The target is a DUF7336 domain-containing protein from Nitrospirillum: MNTVYLLYHCYSTEYGENQKMIGVFSDYGKCQHAIEEISDKPGFVDHIDGFNIVEIPMDKTKSDFYLTLIED

The starting binder was a nanobody, numbered sequentially along its chain rather than by an antibody scheme: QVQLQESGGGLVQAGGSLRLSCAASGSDSSLKMMDWDRQAPGKQRELVATISKNGRTFYADSVKGRFTISRDNAKNTVYLQMNSLKPEDTAVYYCNAIEEKSRFYFVLYWGQGTQVTVSS

The predicted pose of the binder on its target:
């Protein structure tokens, strides 16, 4: 199975959402390493819970890549 | 590993109804979101409907009032009830799912699709 790992960071404030795509990686451990390298930097250090990893099948089309999850 | 299996597609006359099912296997947890997409020949794939683990739903404008998404969390199965079908609903319908593997780690899965054909 061919999958990739999308690492993104997001958080919400009263002024809106801040969302950054950090990178696409070949495995989960590389995502964790990238997080470790940047987690103390401005924009990340105060929002550590904003990191998310999404494992995605390669070469598959989805309707719009909305990173929208319906919250419960 | 989660596997998605769609069923319920087929040929139906305009004005008719179909019910699609998508069973998810290989996960010991409820899936966070389950979706139906569709793709007609020569068109871009479009979102049809989505449903969250807690049952909150969203529909594309083109299907509101005609289609209903529902889910059975005990069976990890999502359904799409399609009423008042029109020829423009003809497409391959795909089931998709998002699994929350752990905090901050999500996995997306795609189904293989089921054909729906609506004749005039």
């Amino acid at each position: 199975m061919n999958t990739v790992y999308l690492l993104y960071h997001c958080y919400s404030t009263e002024y809106g959402e801040n969302q950054k795509m950090i990178g696409v990686f070949s495995d989960y451990g590389k995502c964790q390493h990238a997080i470790e390298e940047i987690s103390d930097k401005p924009g990340f250090v105060d929002h550590i819970d904003g990191f998310n990893i999404v494992e995605i099948p390669m070469d598959k089309t989805k309707s719009d890549f909305y990173l929208t999850l319906i919250e419960d | 590993q989660v596997q998605l299996q769609e069923s319920g597609g087929g040929l139906v006359q305009a004005g008719g109804s179909l019910r699609l099912s998508c069973a998810a296997s290989g996960s010991d947890s409820s899936l966070k979101m389950m979706d139906w997409d569709r793709q007609a020949p020569g068109k871009q794939r479009e979102l049809v409907a989505t449903i969250s683990k807690n049952g909150r739903t969203f529909y594309a404008d083109s299907v509101k009032g005609r289609f209903t998404i529902s889910r059975d969390n005990a069976k990890n199965t999502v359904y799409l009830q399609m009423n008042s079908l029109k020829p423009e609903d003809t497409a391959v319908y795909y089931c998709n799912a998002i699994e929350e593997k752990s905090r901050f780690y999500f996995v997306l899965y795609w189904g293989q699709g089921t054909q729906v054909t609506v004749s005039s």

The site centered on an exposed target strand, where the binder's CDR3 loop formed backbone hydrogen bonds with target Ile53 and Glu55. Next to it, binder Asp35 and Asp37 made salt bridges with target Lys62, while CDR1 and CDR2 met the target's tail, from Leu69 to Asp72. All structures and binding changes here were computed, not measured.

## F104H

Against the target, F104H gave a predicted gain in affinity. At this CDR3 position, phenylalanine had rested against target Asp49 and Asn52. Histidine kept that packing and added hydrogen bonds to Asn52 and the backbone of target Asp49 and Phe51, so a polar ring seemed to suit this patch. The variant became the current lead.

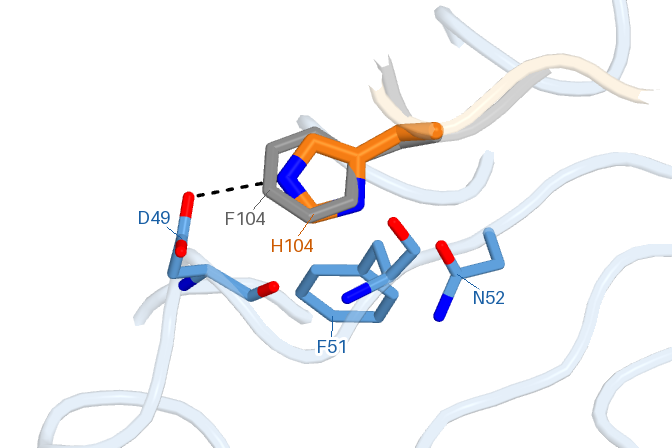
F104H, with the old side chain in gray, the new one in orange, and target Asp49, Phe51 and Asn52 in blue. The close-ups each come from a single predicted structure, whose polar contacts are dashed; a bond that most other predictions lack is treated as absent in the text.

## F106W

For F106W, the computed verdict was a loss. In CDR3, Phe106 had packed against target Asn52, Val54 and Ile70. Tryptophan preserved the strand pairing and hydrogen-bonded to Asn52, but touched target Leu69 instead of Ile70, and binder Arg103 lost its salt bridge to target Asp49. The larger ring probably fitted less well.

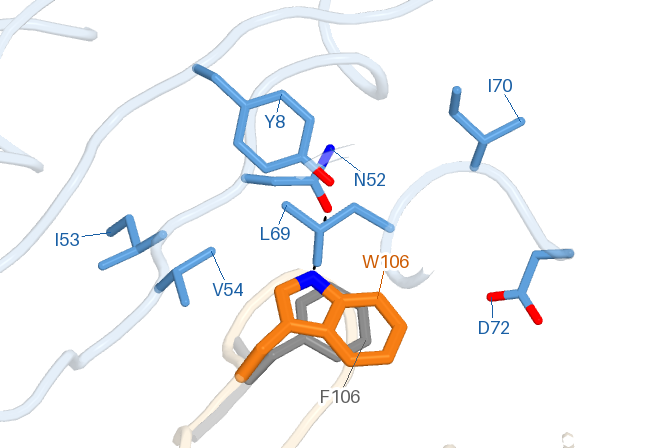
F106W beside target Asn52, Val54, Leu69 and Ile70.

## F106P

The predicted effect of F106P was much weaker binding. No reliable pose emerged. Binder Phe106 had paired its backbone with target Ile53 and Glu55, and proline, which lacks an amide hydrogen, plausibly broke that pairing.

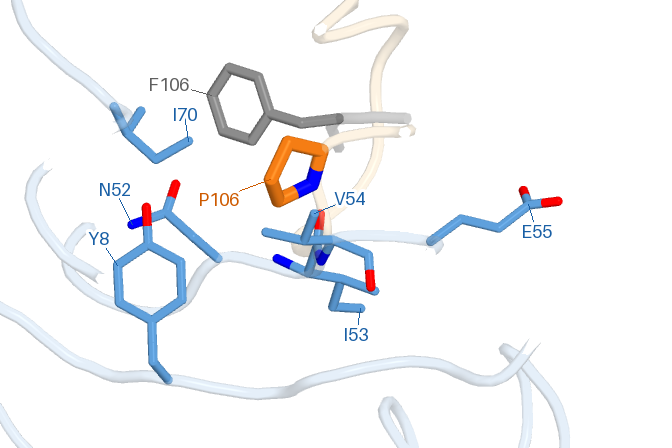
F106P laid onto the earlier pose, near target Ile53, Val54 and Glu55.

## Y105D/L108K

Y105D/L108K brought a large loss in predicted affinity, and the binder could not be placed with confidence. In CDR3, Tyr105 had lain against target Tyr5, Tyr28 and Ile53 and hydrogen-bonded to Glu55, while binder Leu108 touched target Pro57. Aspartate may have been repelled by Glu55, but either substitution could have been responsible.

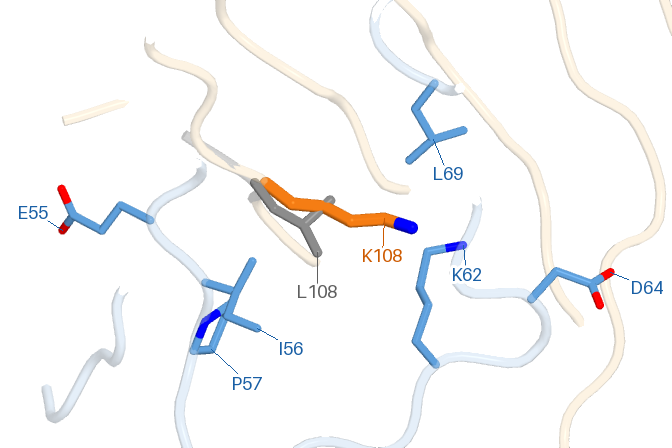
L108K laid onto the earlier pose, near target Glu55, Pro57 and Lys62.

## H104T

The modeled verdict on H104T was a loss. Threonine held the backbone bond to target Ile53 but none of histidine's contacts with target Asp49, Phe51 and Asn52. Although polar, it was probably too short to reach them.

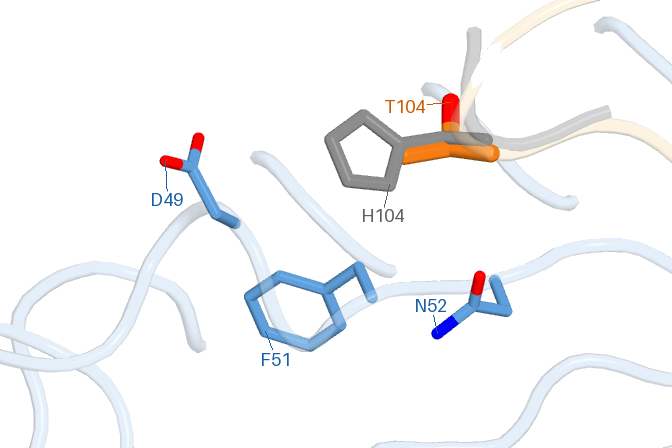
H104T beside target Asp49, Phe51 and Asn52.

## F106L/L108D

With F106L/L108D, binding was expected to be much weaker. There was no dependable pose to inspect. The substitutions removed the ring lying against target Val54 and Ile70 and put a negative charge at a position that had paired with target Glu55. Either could have hurt.

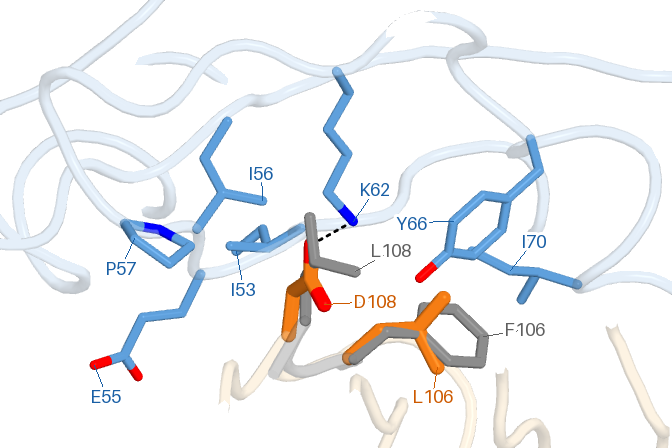
F106L/L108D with target Ile53, Glu55, Pro57 and Ile70.

## L108P

L108P showed a loss in computed affinity. Proline touched target Val54 but gave up leucine's backbone hydrogen bond to target Glu55. The pose shifted, and binder Asp35 and Asp37 lost their salt bridges to target Lys62, suggesting that the strand pairing helped position the neighboring patch.

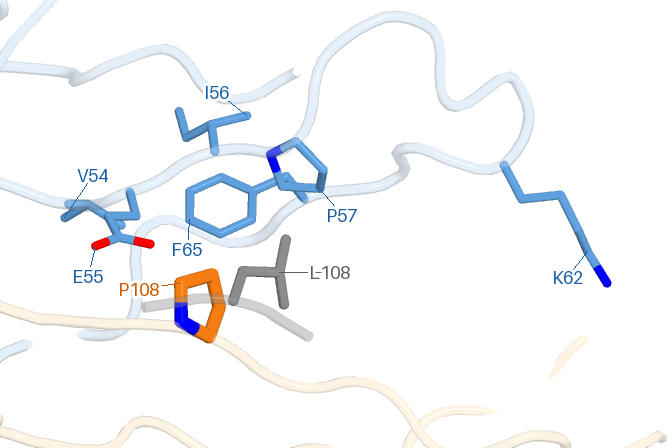
L108P among target Val54, Glu55, Pro57 and Lys62.

## H104Y

For H104Y, the prediction was a loss. Tyrosine touched and hydrogen-bonded to target Asp49 but lost histidine's bonds to target Phe51 and Asn52. Its hydroxyl, at the tip of a longer side chain, was probably poorly placed to replace them.

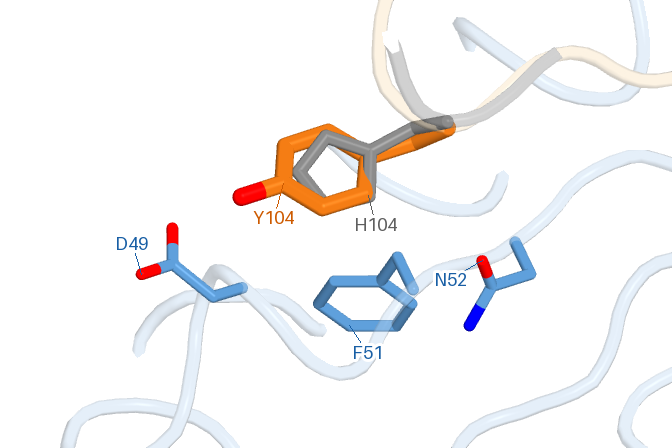
H104Y beside target Asp49, Phe51 and Asn52.

## L108A

The expected effect of L108A was much stronger binding. Alanine kept the backbone bond to target Glu55 and packed against target Phe65 instead of Pro57. Binder Asp37 gained packing with target Lys62 and a bond to the target's Ser63 backbone, although binder Leu47 lost its own bond to Ser63. The smaller side chain may have let the framework settle closer. L108A joined F104H in the current lead.

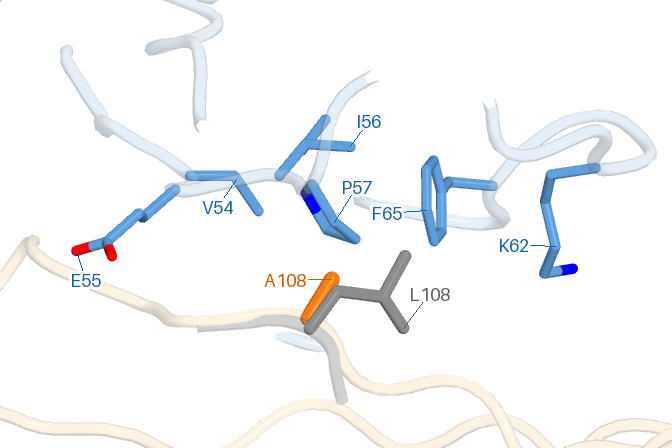
L108A among target Glu55, Pro57, Lys62 and Phe65.

## S52R

S52R left predicted affinity about the same. In CDR2, Ser52 had hydrogen-bonded to target Asp72. Arginine instead lay against target Leu69 and bonded to its backbone, while some packing elsewhere fell away. The changes apparently canceled, and the substitution was not kept.

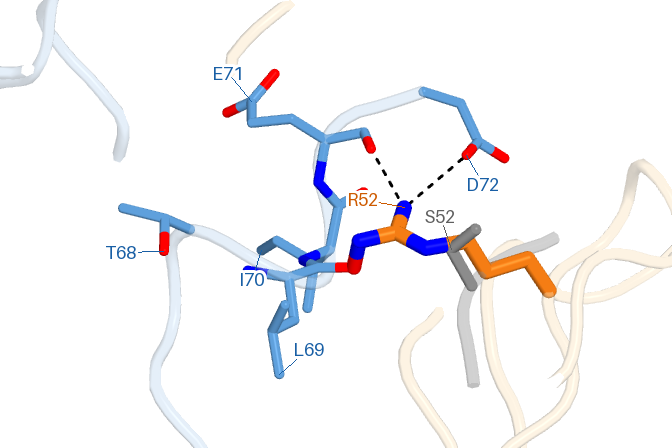
S52R along the target's tail, from Thr68 to Asp72.

## N96S

The computed verdict on N96S was a large loss. Asn96, at the base of CDR3, had packed against target Lys62, which the shorter serine only grazed. Binder Asp37 also lost its hydrogen bonds to target Ser63, so asparagine may have been supporting this polar cluster.

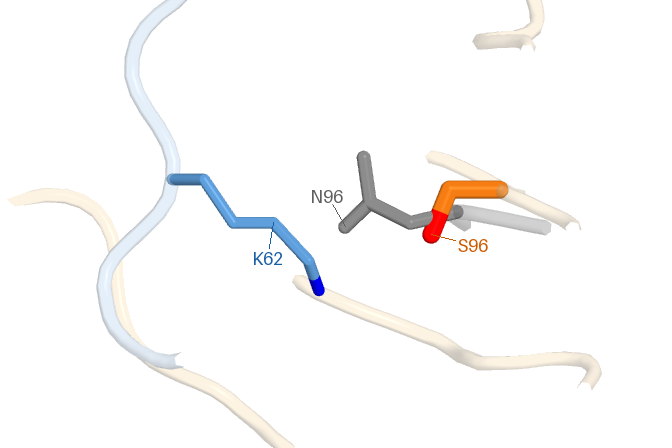
N96S beside target Lys62.

## A108T

A108T was predicted to make binding much weaker. Threonine added a hydrogen bond to the backbone of target Glu55 but lost alanine's contact with target Phe65, and binder Asp37 no longer bonded to target Ser63. A branched, polar side chain seemed a poor match, despite the extra bond.

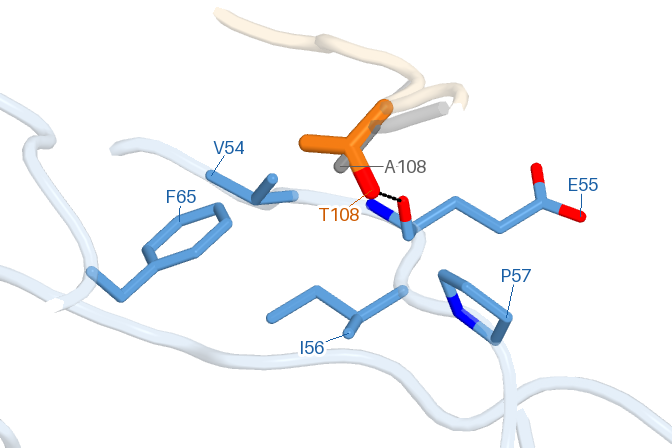
A108T near target Glu55, Pro57 and Phe65.

## F58A/F106L

F58A/F106L showed a loss in modeled affinity. In CDR2, alanine gave up Phe58's packing against target Tyr66. Binder Leu106 retained the strand pairing and touched target Val54 and Ile70, but no longer Asn52. Both substitutions trimmed the interface, so neither could be blamed alone.

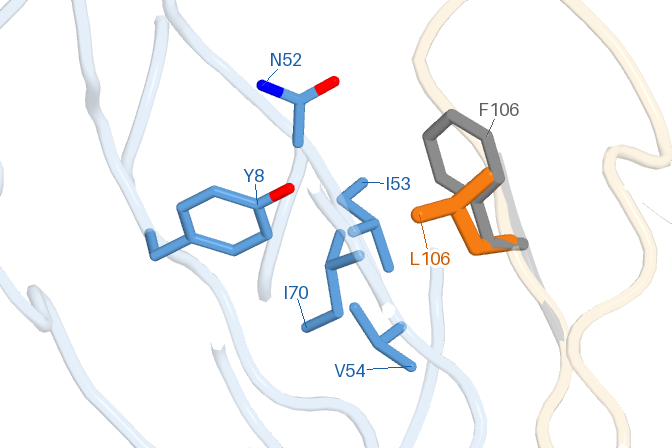
F106L beside target Asn52, Val54 and Ile70.

## A108S

For A108S, the predicted verdict was a large loss. Like threonine, serine lost the contact with target Phe65, and binder Asp37 shed contacts with target Lys62 and Ser63. Since serine is scarcely bigger than alanine, the position appeared to need a side chain both small and nonpolar.

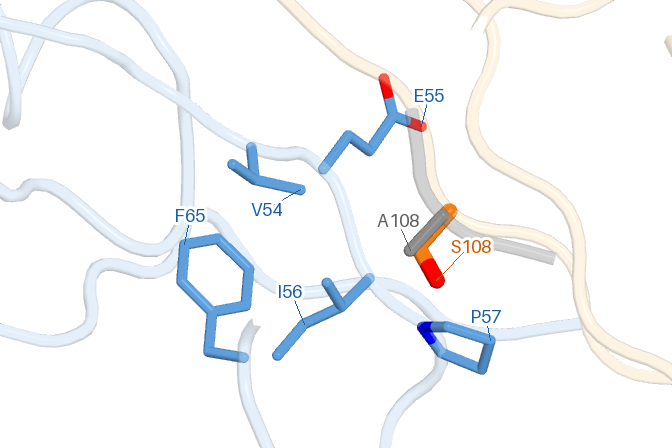
A108S near target Glu55, Pro57 and Phe65.

## S52Y

The modeled effect of S52Y was weaker binding. Tyrosine traded serine's contacts with target Asp72 for packing against target Leu69. Arginine had also left Asp72 without a clear penalty, so that alone did not explain the result. Perhaps it mattered that tyrosine made no replacement hydrogen bond.

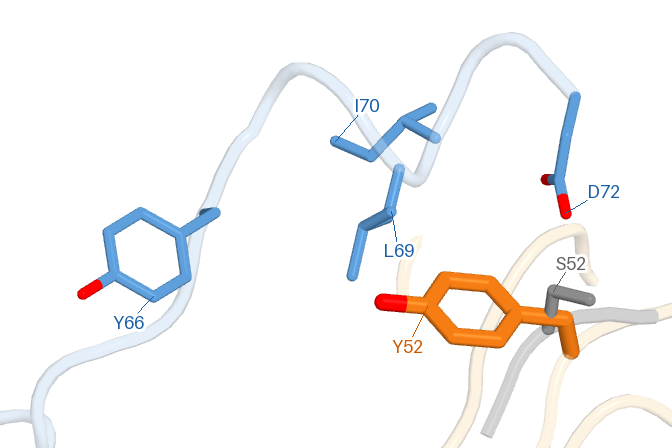
S52Y near target Tyr66, Leu69 and Asp72.

## H104L

H104L gave a loss in computed affinity. Leucine retained only the backbone bond to target Ile53. Like the other alternatives to histidine, it made no hydrogen bonds to target Phe51 or Asn52, which pointed to those bonds as histidine's advantage.

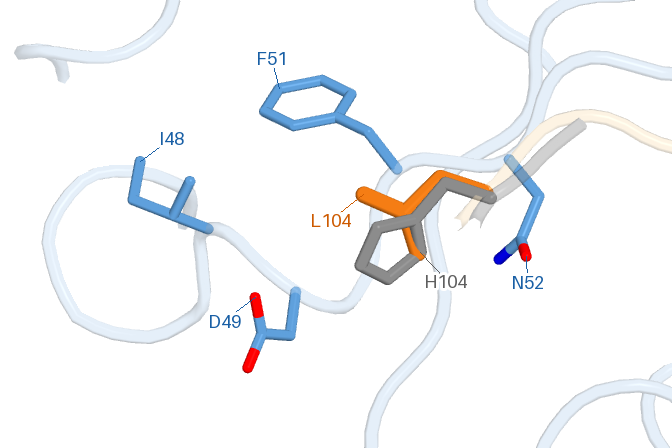
H104L beside target Asp49, Phe51 and Asn52.

## M33I/F58K

For M33I/F58K, the computed verdict was a gain. In CDR1, Ile33 kept methionine's contact with target Ile70 but not Leu69. Binder Lys58 still packed against target Tyr66, reached Leu69 and added a salt bridge to target Glu17. Lysine's long stem and charged tip plausibly suited this mixed surface, though neither substitution was tested alone. Both entered the current lead.

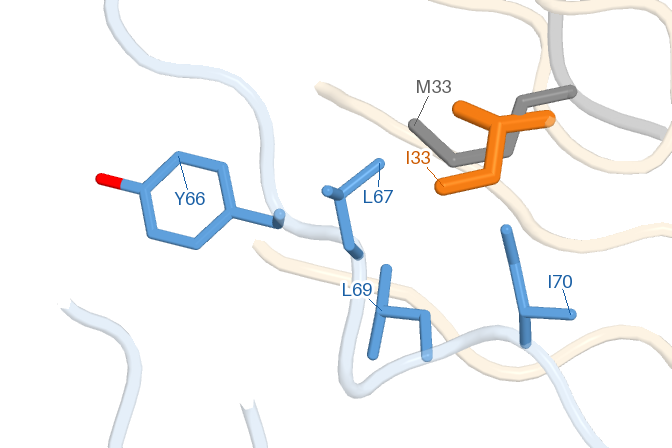
M33I near target Tyr66, Leu69 and Ile70.

## N96V/F106E

N96V/F106E was expected to make binding much weaker. Binder Val96 still touched target Lys62. Binder Glu106 hydrogen-bonded to target Tyr8 but lost phenylalanine's packing with target Asn52 and Ile70, and CDR1 lost Ile70 too. A charge in this largely nonpolar spot may have been costly, but the effects of the two substitutions could not be separated.

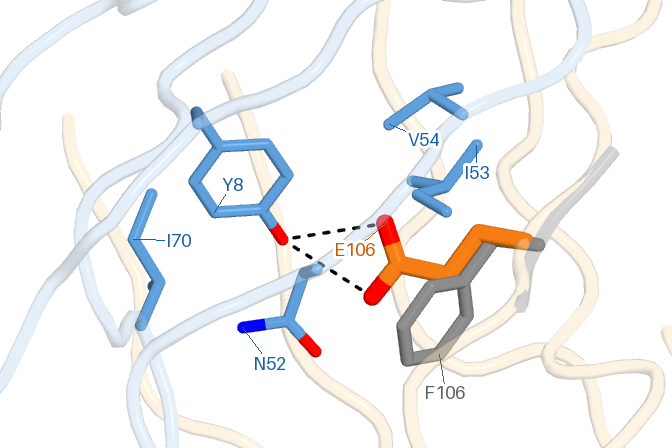
F106E beside target Tyr8, Asn52, Val54 and Ile70.

## What this target wants

The best design, M33I/F58K/F104H/L108A, was predicted to bind far better than the start, with a confidently modeled interface: QVQLQESGGGLVQAGGSLRLSCAASGSDSSLKIMDWDRQAPGKQRELVATISKNGRTKYADSVKGRFTISRDNAKNTVYLQMNSLKPEDTAVYYCNAIEEKSRHYFVAYWGQGTQVTVSS

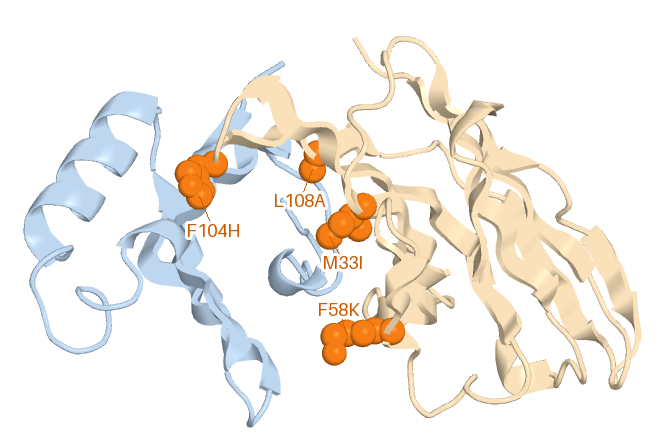
The final complex, with the target in pale blue, the binder in pale orange and the M33I/F58K/F104H/L108A side chains as orange spheres.

The predictions favored a CDR3 that pairs its backbone with target Ile53 and Glu55. Along that loop, His104 supplied a compact hydrogen-bonding ring, Tyr105 and Phe106 supplied aromatic packing, and Ala108 set a small nonpolar group against target Phe65.

Around target Lys62, the favored binder kept acidic Asp35 and Asp37, with packing from Asn96 and Trp110. It also carried nonpolar Ile33 against target Ile70 and positive Lys58 near target Glu17, a computed gain shown only for the pair.

The predictions argued against proline in the binder's paired strand, replacing His104 or Phe106, shortening Asn96 to serine, and bulk or polarity at position 108. Every variant that put a charge at binder position 105, 106 or 108 also fared far worse, though each carried another substitution.